Scientist: The target is glutathione S-transferase from Ferrimonas: MILYTSDASPFARLVRILIQHLGLEVEERVVSPFEQDEELRQHNPLGKIPCLLTPLGALYDSALICRYLLAQVGTELDQEQQDWDRAQQAVLVDGLLDSAVALRMEQTREGEGTRSPFWSLRHQDTLHHGLMRLEGQPTALPSGNTLAAWRLLVLLEYLDFRHPKLAWRPLYPALERWWQSQRSPLTEATAPR

The starting minibinder is: GMTEEERQEELANIARRIRVAKEEQGMFERRFAASGELENGINATHHRRVAKDFEALAERVRQ

A model of the two together, with the target as the first chain:
Amino acid sequence: MILYTSDASPFARLVRILIQHLGLEVEERVVSPFEQDEELRQHNPLGKIPCLLTPLGALYDSALICRYLLAQVGTELDQEQQDWDRAQQAVLVDGLLDSAVALRMEQTREGEGTRSPFWSLRHQDTLHHGLMRLEGQPTALPSGNTLAAWRLLVLLEYLDFRHPKLAWRPLYPALERWWQSQRSPLTEATAPR
Amino acid sequence: GMTEEERQEELANIARRIRVAKEEQGMFERRFAASGELENGINATHHRRVAKDFEALAERVRQ
Repeated sequence: MILYTSDASPFARLVRILIQHLGLEVEERVVSPFEQDEELRQHNPLGKIPCLLTPLGALYDSALICRYLLAQVGTELDQEQQDWDRAQQAVLVDGLLDSAVALRMEQTREGEGTRSPFWSLRHQDTLHHGLMRLEGQPTALPSGNTLAAWRLLVLLEYLDFRHPKLAWRPLYPALERWWQSQRSPLTEATAPR
Repeated sequence: GMTEEERQEELANIARRIRVAKEEQGMFERRFAASGELENGINATHHRRVAKDFEALAERVRQ
């Protein structure tokens, strides 16, 4: 299998963590986020990473890739639904990650004169409200070597990487304590660059 | 079911978060006044809203 990825992509990082946890052998192909990659585009018309090439075809996005990989190891996760609260939390965290990436894209447009203060504030407000929701329910935070825990850790470390001005660590101390308990050599090996 | 001691600890935690948000707001306001750079104004506005949300949370905890 071949994974189209980059070192800075948080969604690709989630897939890389899962691959390493499962001990799967996957060739990684690094693509530039600022270039049109014709090989990637032929496999994924959305032109986005991650994209996983399998014997049965290309898979995207990160959520579908993770479901596919879990199914390959004999888990029945798609037949055994988590409760609605856990499913809703995953949607929230992925949505916050989308907002964090969209905020970064707004920041890179500044030189083009197209940066929007409205959209920048909208994304920052979304991040704050989502982090407040998670902070207010510390006993509901995911734990262990689980996809849910990795998804939240990837979000928080992406904020460190691209959005340090949000100052999440002193504002959300239960999340900071949670992060301390969930760090591992696995997550350090995939840290964004 | 929160005890009075638990309520006072929660209020102290929220007050620390309010102080952090207001310190960040002030720093970005000063940077904006010095430079006129839009990102500083955006971040000042963001932290002002964060502080207001924590103030509202503190008021709900007092109830």

All structures and binding effects here are computed, and none has been tested experimentally.

What does D53Y do? The binder's D53, on helix 2, hydrogen-bonds to the target's H128 and H129.

Colleague: The modelled interaction gets weaker, so the starting design remains the parent sequence. The mutant cannot be placed reliably on the target. Tyrosine probably cannot reproduce the hydrogen bonds of the short carboxylate.

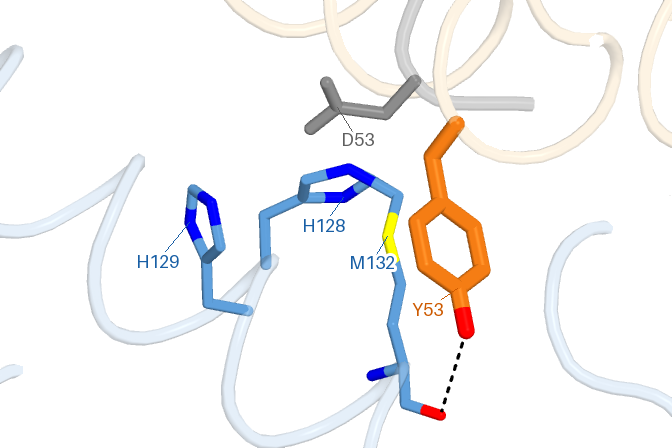
D53Y with target H128, H129 and M132, showing the old side chain in gray, the new in orange and target residues in blue. Here and below, any dashes link polar atoms that lie close in one sampled model; the text counts only contacts that most of the models share.

Scientist: What about I42A with T45I? On helix 2, I42 rests against the target's P117, S120 and L121, and T45 also touches L121.

Colleague: This is a poorer predicted binder, with an uncertain position on the target. Alanine may give up nonpolar contact that the new isoleucine cannot replace, though the two effects cannot be separated.

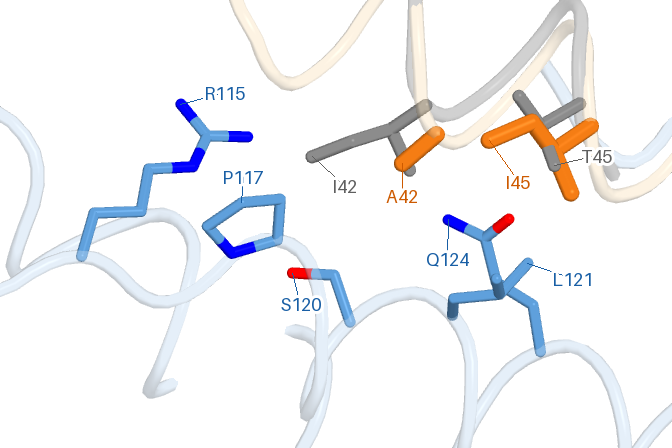
I42A and T45I with target P117, S120 and L121.

Scientist: H47, on helix 2, hydrogen-bonds to the backbone of the target's K165 and touches its L166. How does H47F fare?

Colleague: The modelled interaction gets much stronger, and this mutant becomes the parent sequence. F47 loses the hydrogen bond but lies against the target's L166 and L171, suggesting that this leucine patch prefers a nonpolar ring. Elsewhere, the binder's R17 trades its salt bridge with target E135 for a hydrogen bond to the L171 backbone.

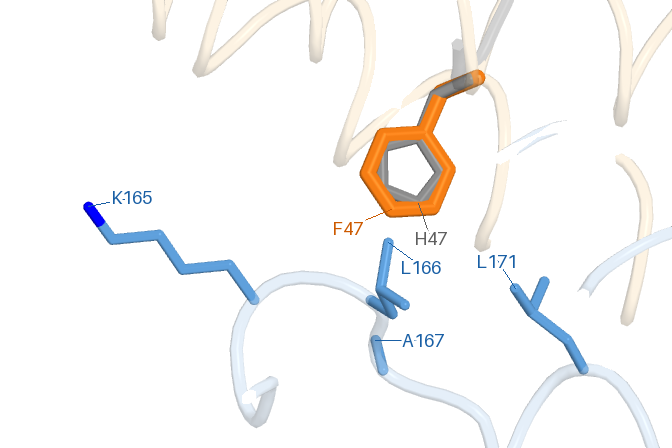
H47F with target K165, L166, A167 and L171.

Scientist: On helix 1, R17 now touches the target's L171 and P173, while V20 meets P170 and L171. What happens with R17W and V20M?

Colleague: Predicted binding is far weaker. The binder adopts a different pose, with W17 against the target's Q124, D125 and H128, hydrogen-bonding to D125, and M20 against D125, H129 and M132. Helix 1 thus takes over surface that helix 2 normally covers, perhaps because the new pair fits poorly around L171.

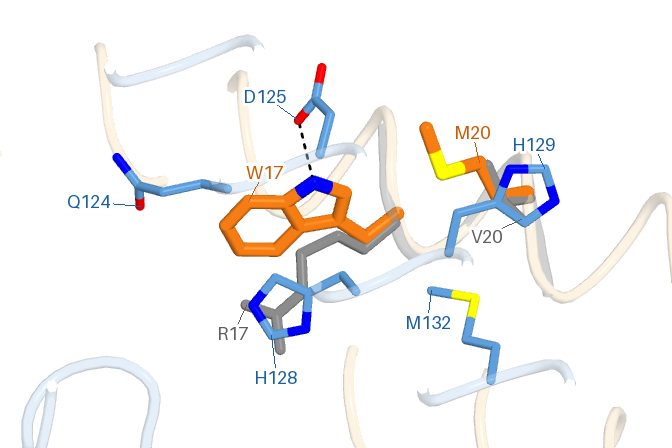
R17W and V20M with target Q124, D125, H128, H129 and M132, the old binder overlaid on the new pose.

Scientist: And V50L with L57A? On helix 2, V50 touches the target's H128, and L57 its M132.

Colleague: That makes a much poorer predicted binder. L50 still meets H128, but A57 has no lasting contact, and the binder's F47 loses target L171. Alanine is probably too short to cover M132, and the larger residue at 50 may also disturb its neighbours.

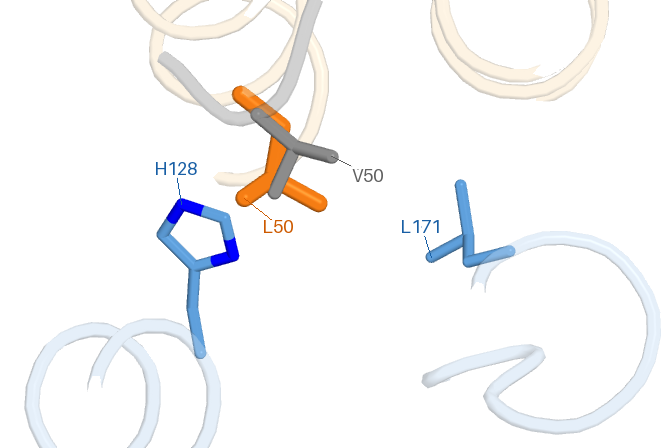
V50L with target H128 and L171.

Scientist: R49, on helix 2, touches the target's L121 and forms a salt bridge with D125. The binder's D53 hydrogen-bonds to H128 and H129 and now touches M132. What do R49H and D53W do together?

Colleague: The modelled interaction gets much weaker. H49 keeps L121 and hydrogen-bonds to D125, while W53 leans on both target histidines without hydrogen bonds. The binder's F47 and F54 also lose target L171. Given D53Y, I suspect the tryptophan, though this pair does not isolate it.

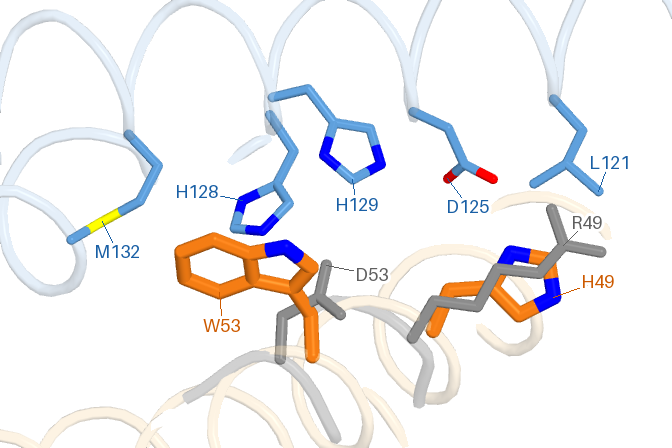
R49H and D53W with target L121, D125, H128, H129 and M132.

Scientist: What if R49Y alone replaces that arginine beside the target's L121 and D125?

Colleague: The mutant is a far poorer predicted binder. Y49 keeps no consistent contact with the target. The likely cost is losing both the L121 contact and a polar partner for the negatively charged D125.

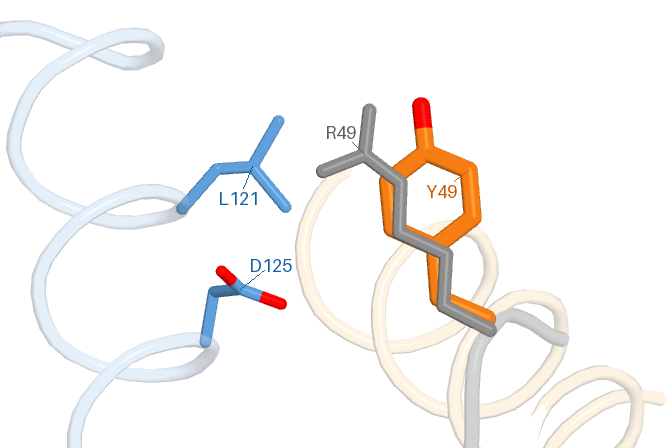
R49Y with target L121 and D125.

Scientist: A21 on helix 1 only grazes the target's L171, and L57 on helix 2 sits against M132. How about A21L with L57Y?

Colleague: Predicted binding falls sharply, and no dependable pose emerges. Both edits add bulk, so crowding is plausible, but there are no contacts to show where.

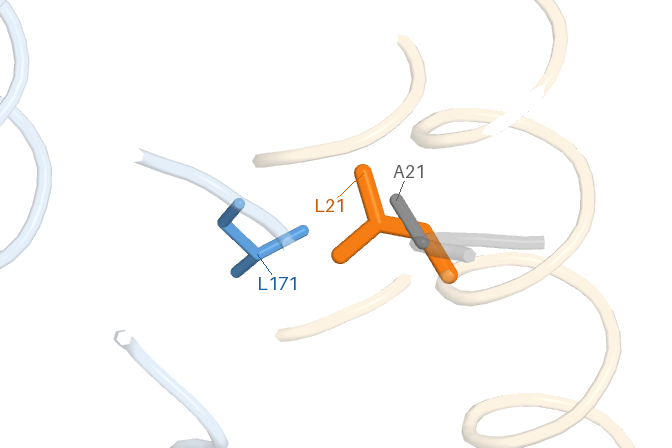
A21L with target L171.

Scientist: Suppose V20F is paired with R49H. V20 touches the target's P170 and L171, and R49 its L121 and D125.

Colleague: The modelled interaction gets stronger, and both edits join H47F in the parent sequence. F20 keeps P170 and L171 and also reaches target A167. H49 touches L121 and hydrogen-bonds to D125, which gains another hydrogen bond from the binder's H46. The binder's R17 regains its salt bridge with E135. Wider nonpolar coverage and these polar links may both help. R49H is evidently acceptable here, which strengthens the suspicion against D53W.

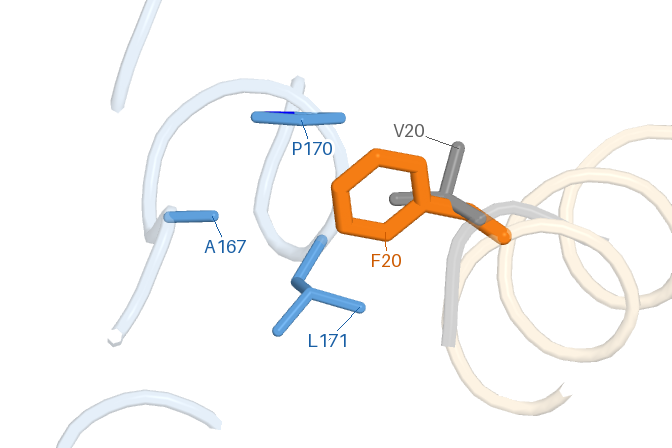
V20F with target A167, P170 and L171.

Scientist: What comes of L38M with V50E? On helix 2, L38 touches the target's P117, and V50 now meets both H128 and L171.

Colleague: It is a much poorer predicted binder, with no trustworthy placement. Burying a carboxylate beside L171 is probably costly, although the methionine may contribute.

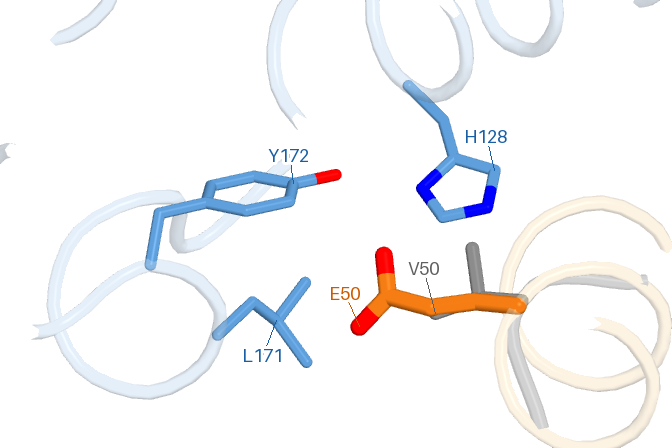
V50E with target H128, L171 and Y172, the mutant overlaid on the parent's pose.

Scientist: The binder's F20 covers the target's A167, P170 and L171, and T45 touches L121. What about F20Y with T45A?

Colleague: The modelled interaction gets weaker. Both new residues keep the same partners, and only the contact between binder F28 and target K165 disappears, so the contacts explain little. A hydroxyl may suit the nonpolar patch less well, or alanine may cover L121 less fully.

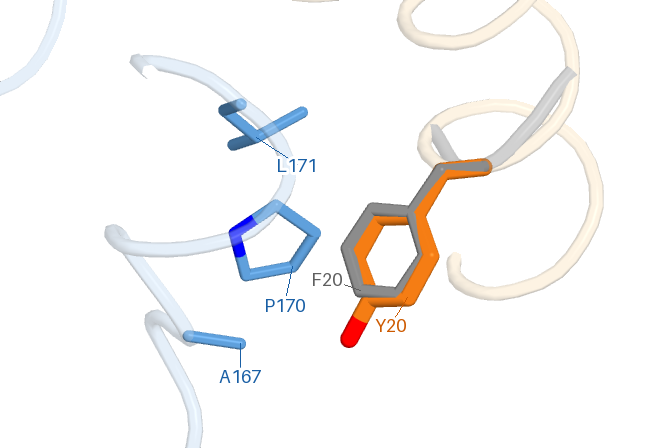
F20Y with target A167, P170 and L171.

Scientist: And R17F? R17 forms a salt bridge with the target's E135, hydrogen-bonds to the L171 backbone, and lies along L171 and P173.

Colleague: Binding is predicted to be far weaker, and the pose is unresolved. Phenylalanine offers nonpolar surface but neither charge nor a side-chain hydrogen bond donor, so arginine's flexible reach and polar tip seem to matter.

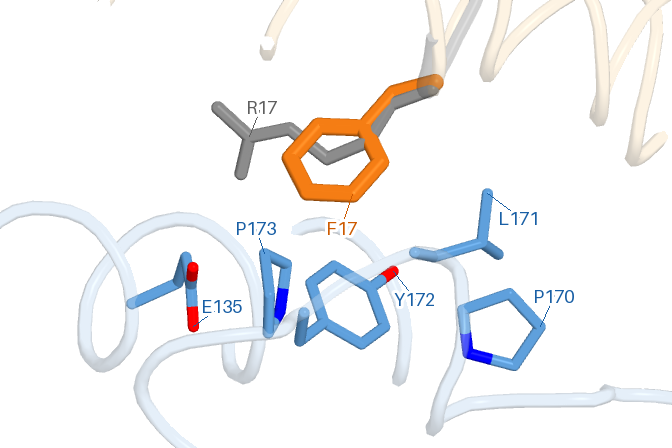
R17F with target E135, L171 and P173, the mutant overlaid on the parent's pose.

Scientist: How do F20W and F47S fare? F20 sits on the target's A167, P170 and L171, and F47 on its L166.

Colleague: They give a far poorer predicted binder that cannot be positioned with confidence. Serine probably leaves L166 uncovered, and tryptophan may be too large for its site. Either could account for the loss.

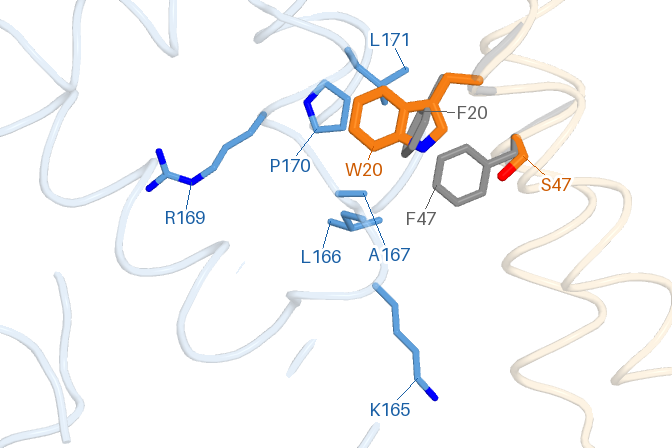
F20W and F47S with target L166, A167, P170 and L171, the mutant overlaid on the parent's pose.

Scientist: H46, on helix 2, touches the target's Q124 and hydrogen-bonds to D125. What does H46Y change?

Colleague: Predicted binding is about the same, so the parent sequence keeps histidine. Y46 touches the target's Q124, H128 and L166 but lacks the D125 bond, and the binder's R17 loses its salt bridge. The gains and losses may cancel.

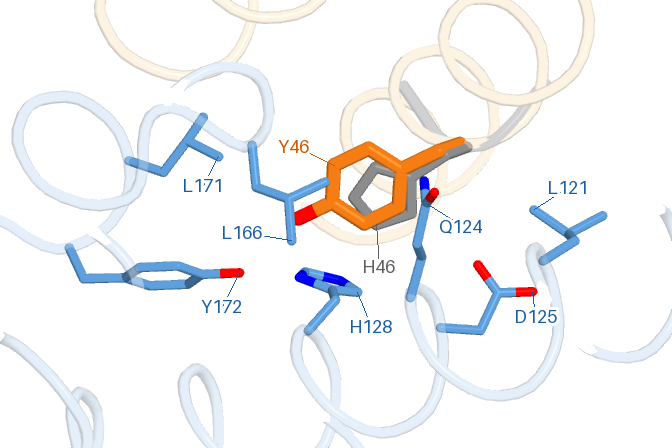
H46Y with target Q124, D125, H128 and L166.

Scientist: F28, on helix 1, rests against the target's K165. What about F28Y?

Colleague: The modelled interaction is essentially unchanged, and F28 stays. Y28 only brushes K165, which suggests that close contact here contributes little.

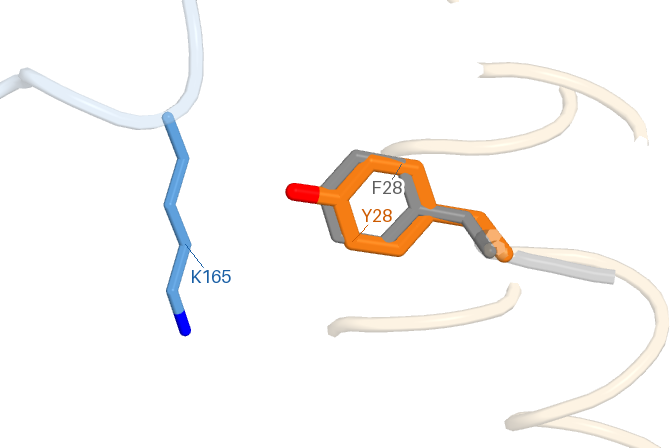
F28Y with target K165.

Scientist: What happens with N13S and R31E? Neither N13 nor R31, both on helix 1, has a consistent target contact.

Colleague: The mutant is a better predicted binder and becomes the parent sequence. S13 just grazes the target's P173, and E31 has no lasting partner, so the contacts do not explain the gain. An effect on overall charge or on the binder's own fold is possible.

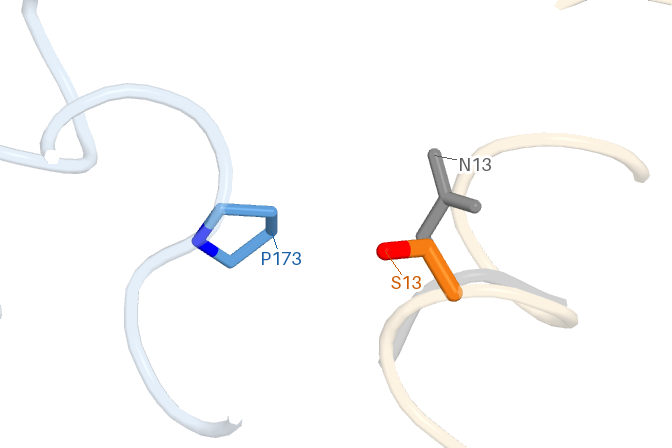
N13S with target P173.

Scientist: Which design is best overall?

Colleague: That one, a far better predicted binder than the start, with a confidently modelled interface. It carries N13S, V20F, R31E, H47F and R49H: GMTEEERQEELASIARRIRFAKEEQGMFEREFAASGELENGINATHFRHVAKDFEALAERVRQ

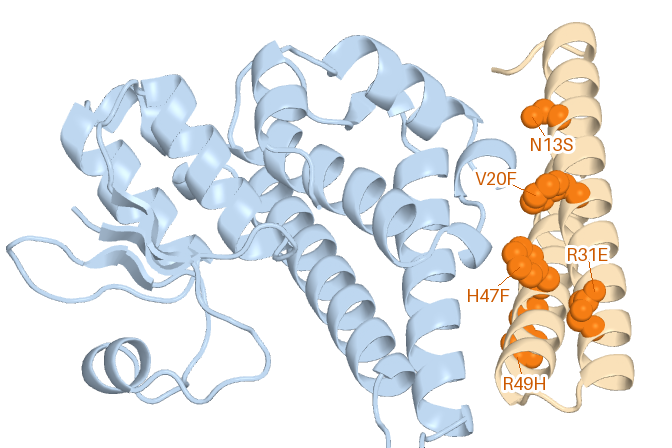
The final complex, with the target pale blue, the binder pale orange and side chains that differ from the start as orange spheres.

Scientist: So what does this target want from a binder?

Colleague: The predictions favor nonpolar cover for the target's L166, A167, P170 and L171, supplied by the binder's F47, F20, V50 and F54. Of the retained edits, only H47F shows its benefit in isolation. Binder L57 covers target M132, while L38, I42 and T45 cover the surface around target P117 and L121, though evidence for these comes from paired edits.

They also favor matched polar partners: binder R17 for target E135, a short aspartate at 53 for H128 and H129, and histidine or arginine at 49 for D125. Binder positions 28 and 46 tolerate tyrosine, and S13 with E31 is favored for unclear reasons.

The predictions argue against large aromatics at 17 or 53 and tyrosine at 49. Less certainly, they disfavor shrinking 42, 47 or 57, or adding charge or bulk at 50. Phenylalanine appears useful against this target's nonpolar patch, while its polar groups are better served by side chains that can hydrogen-bond to them.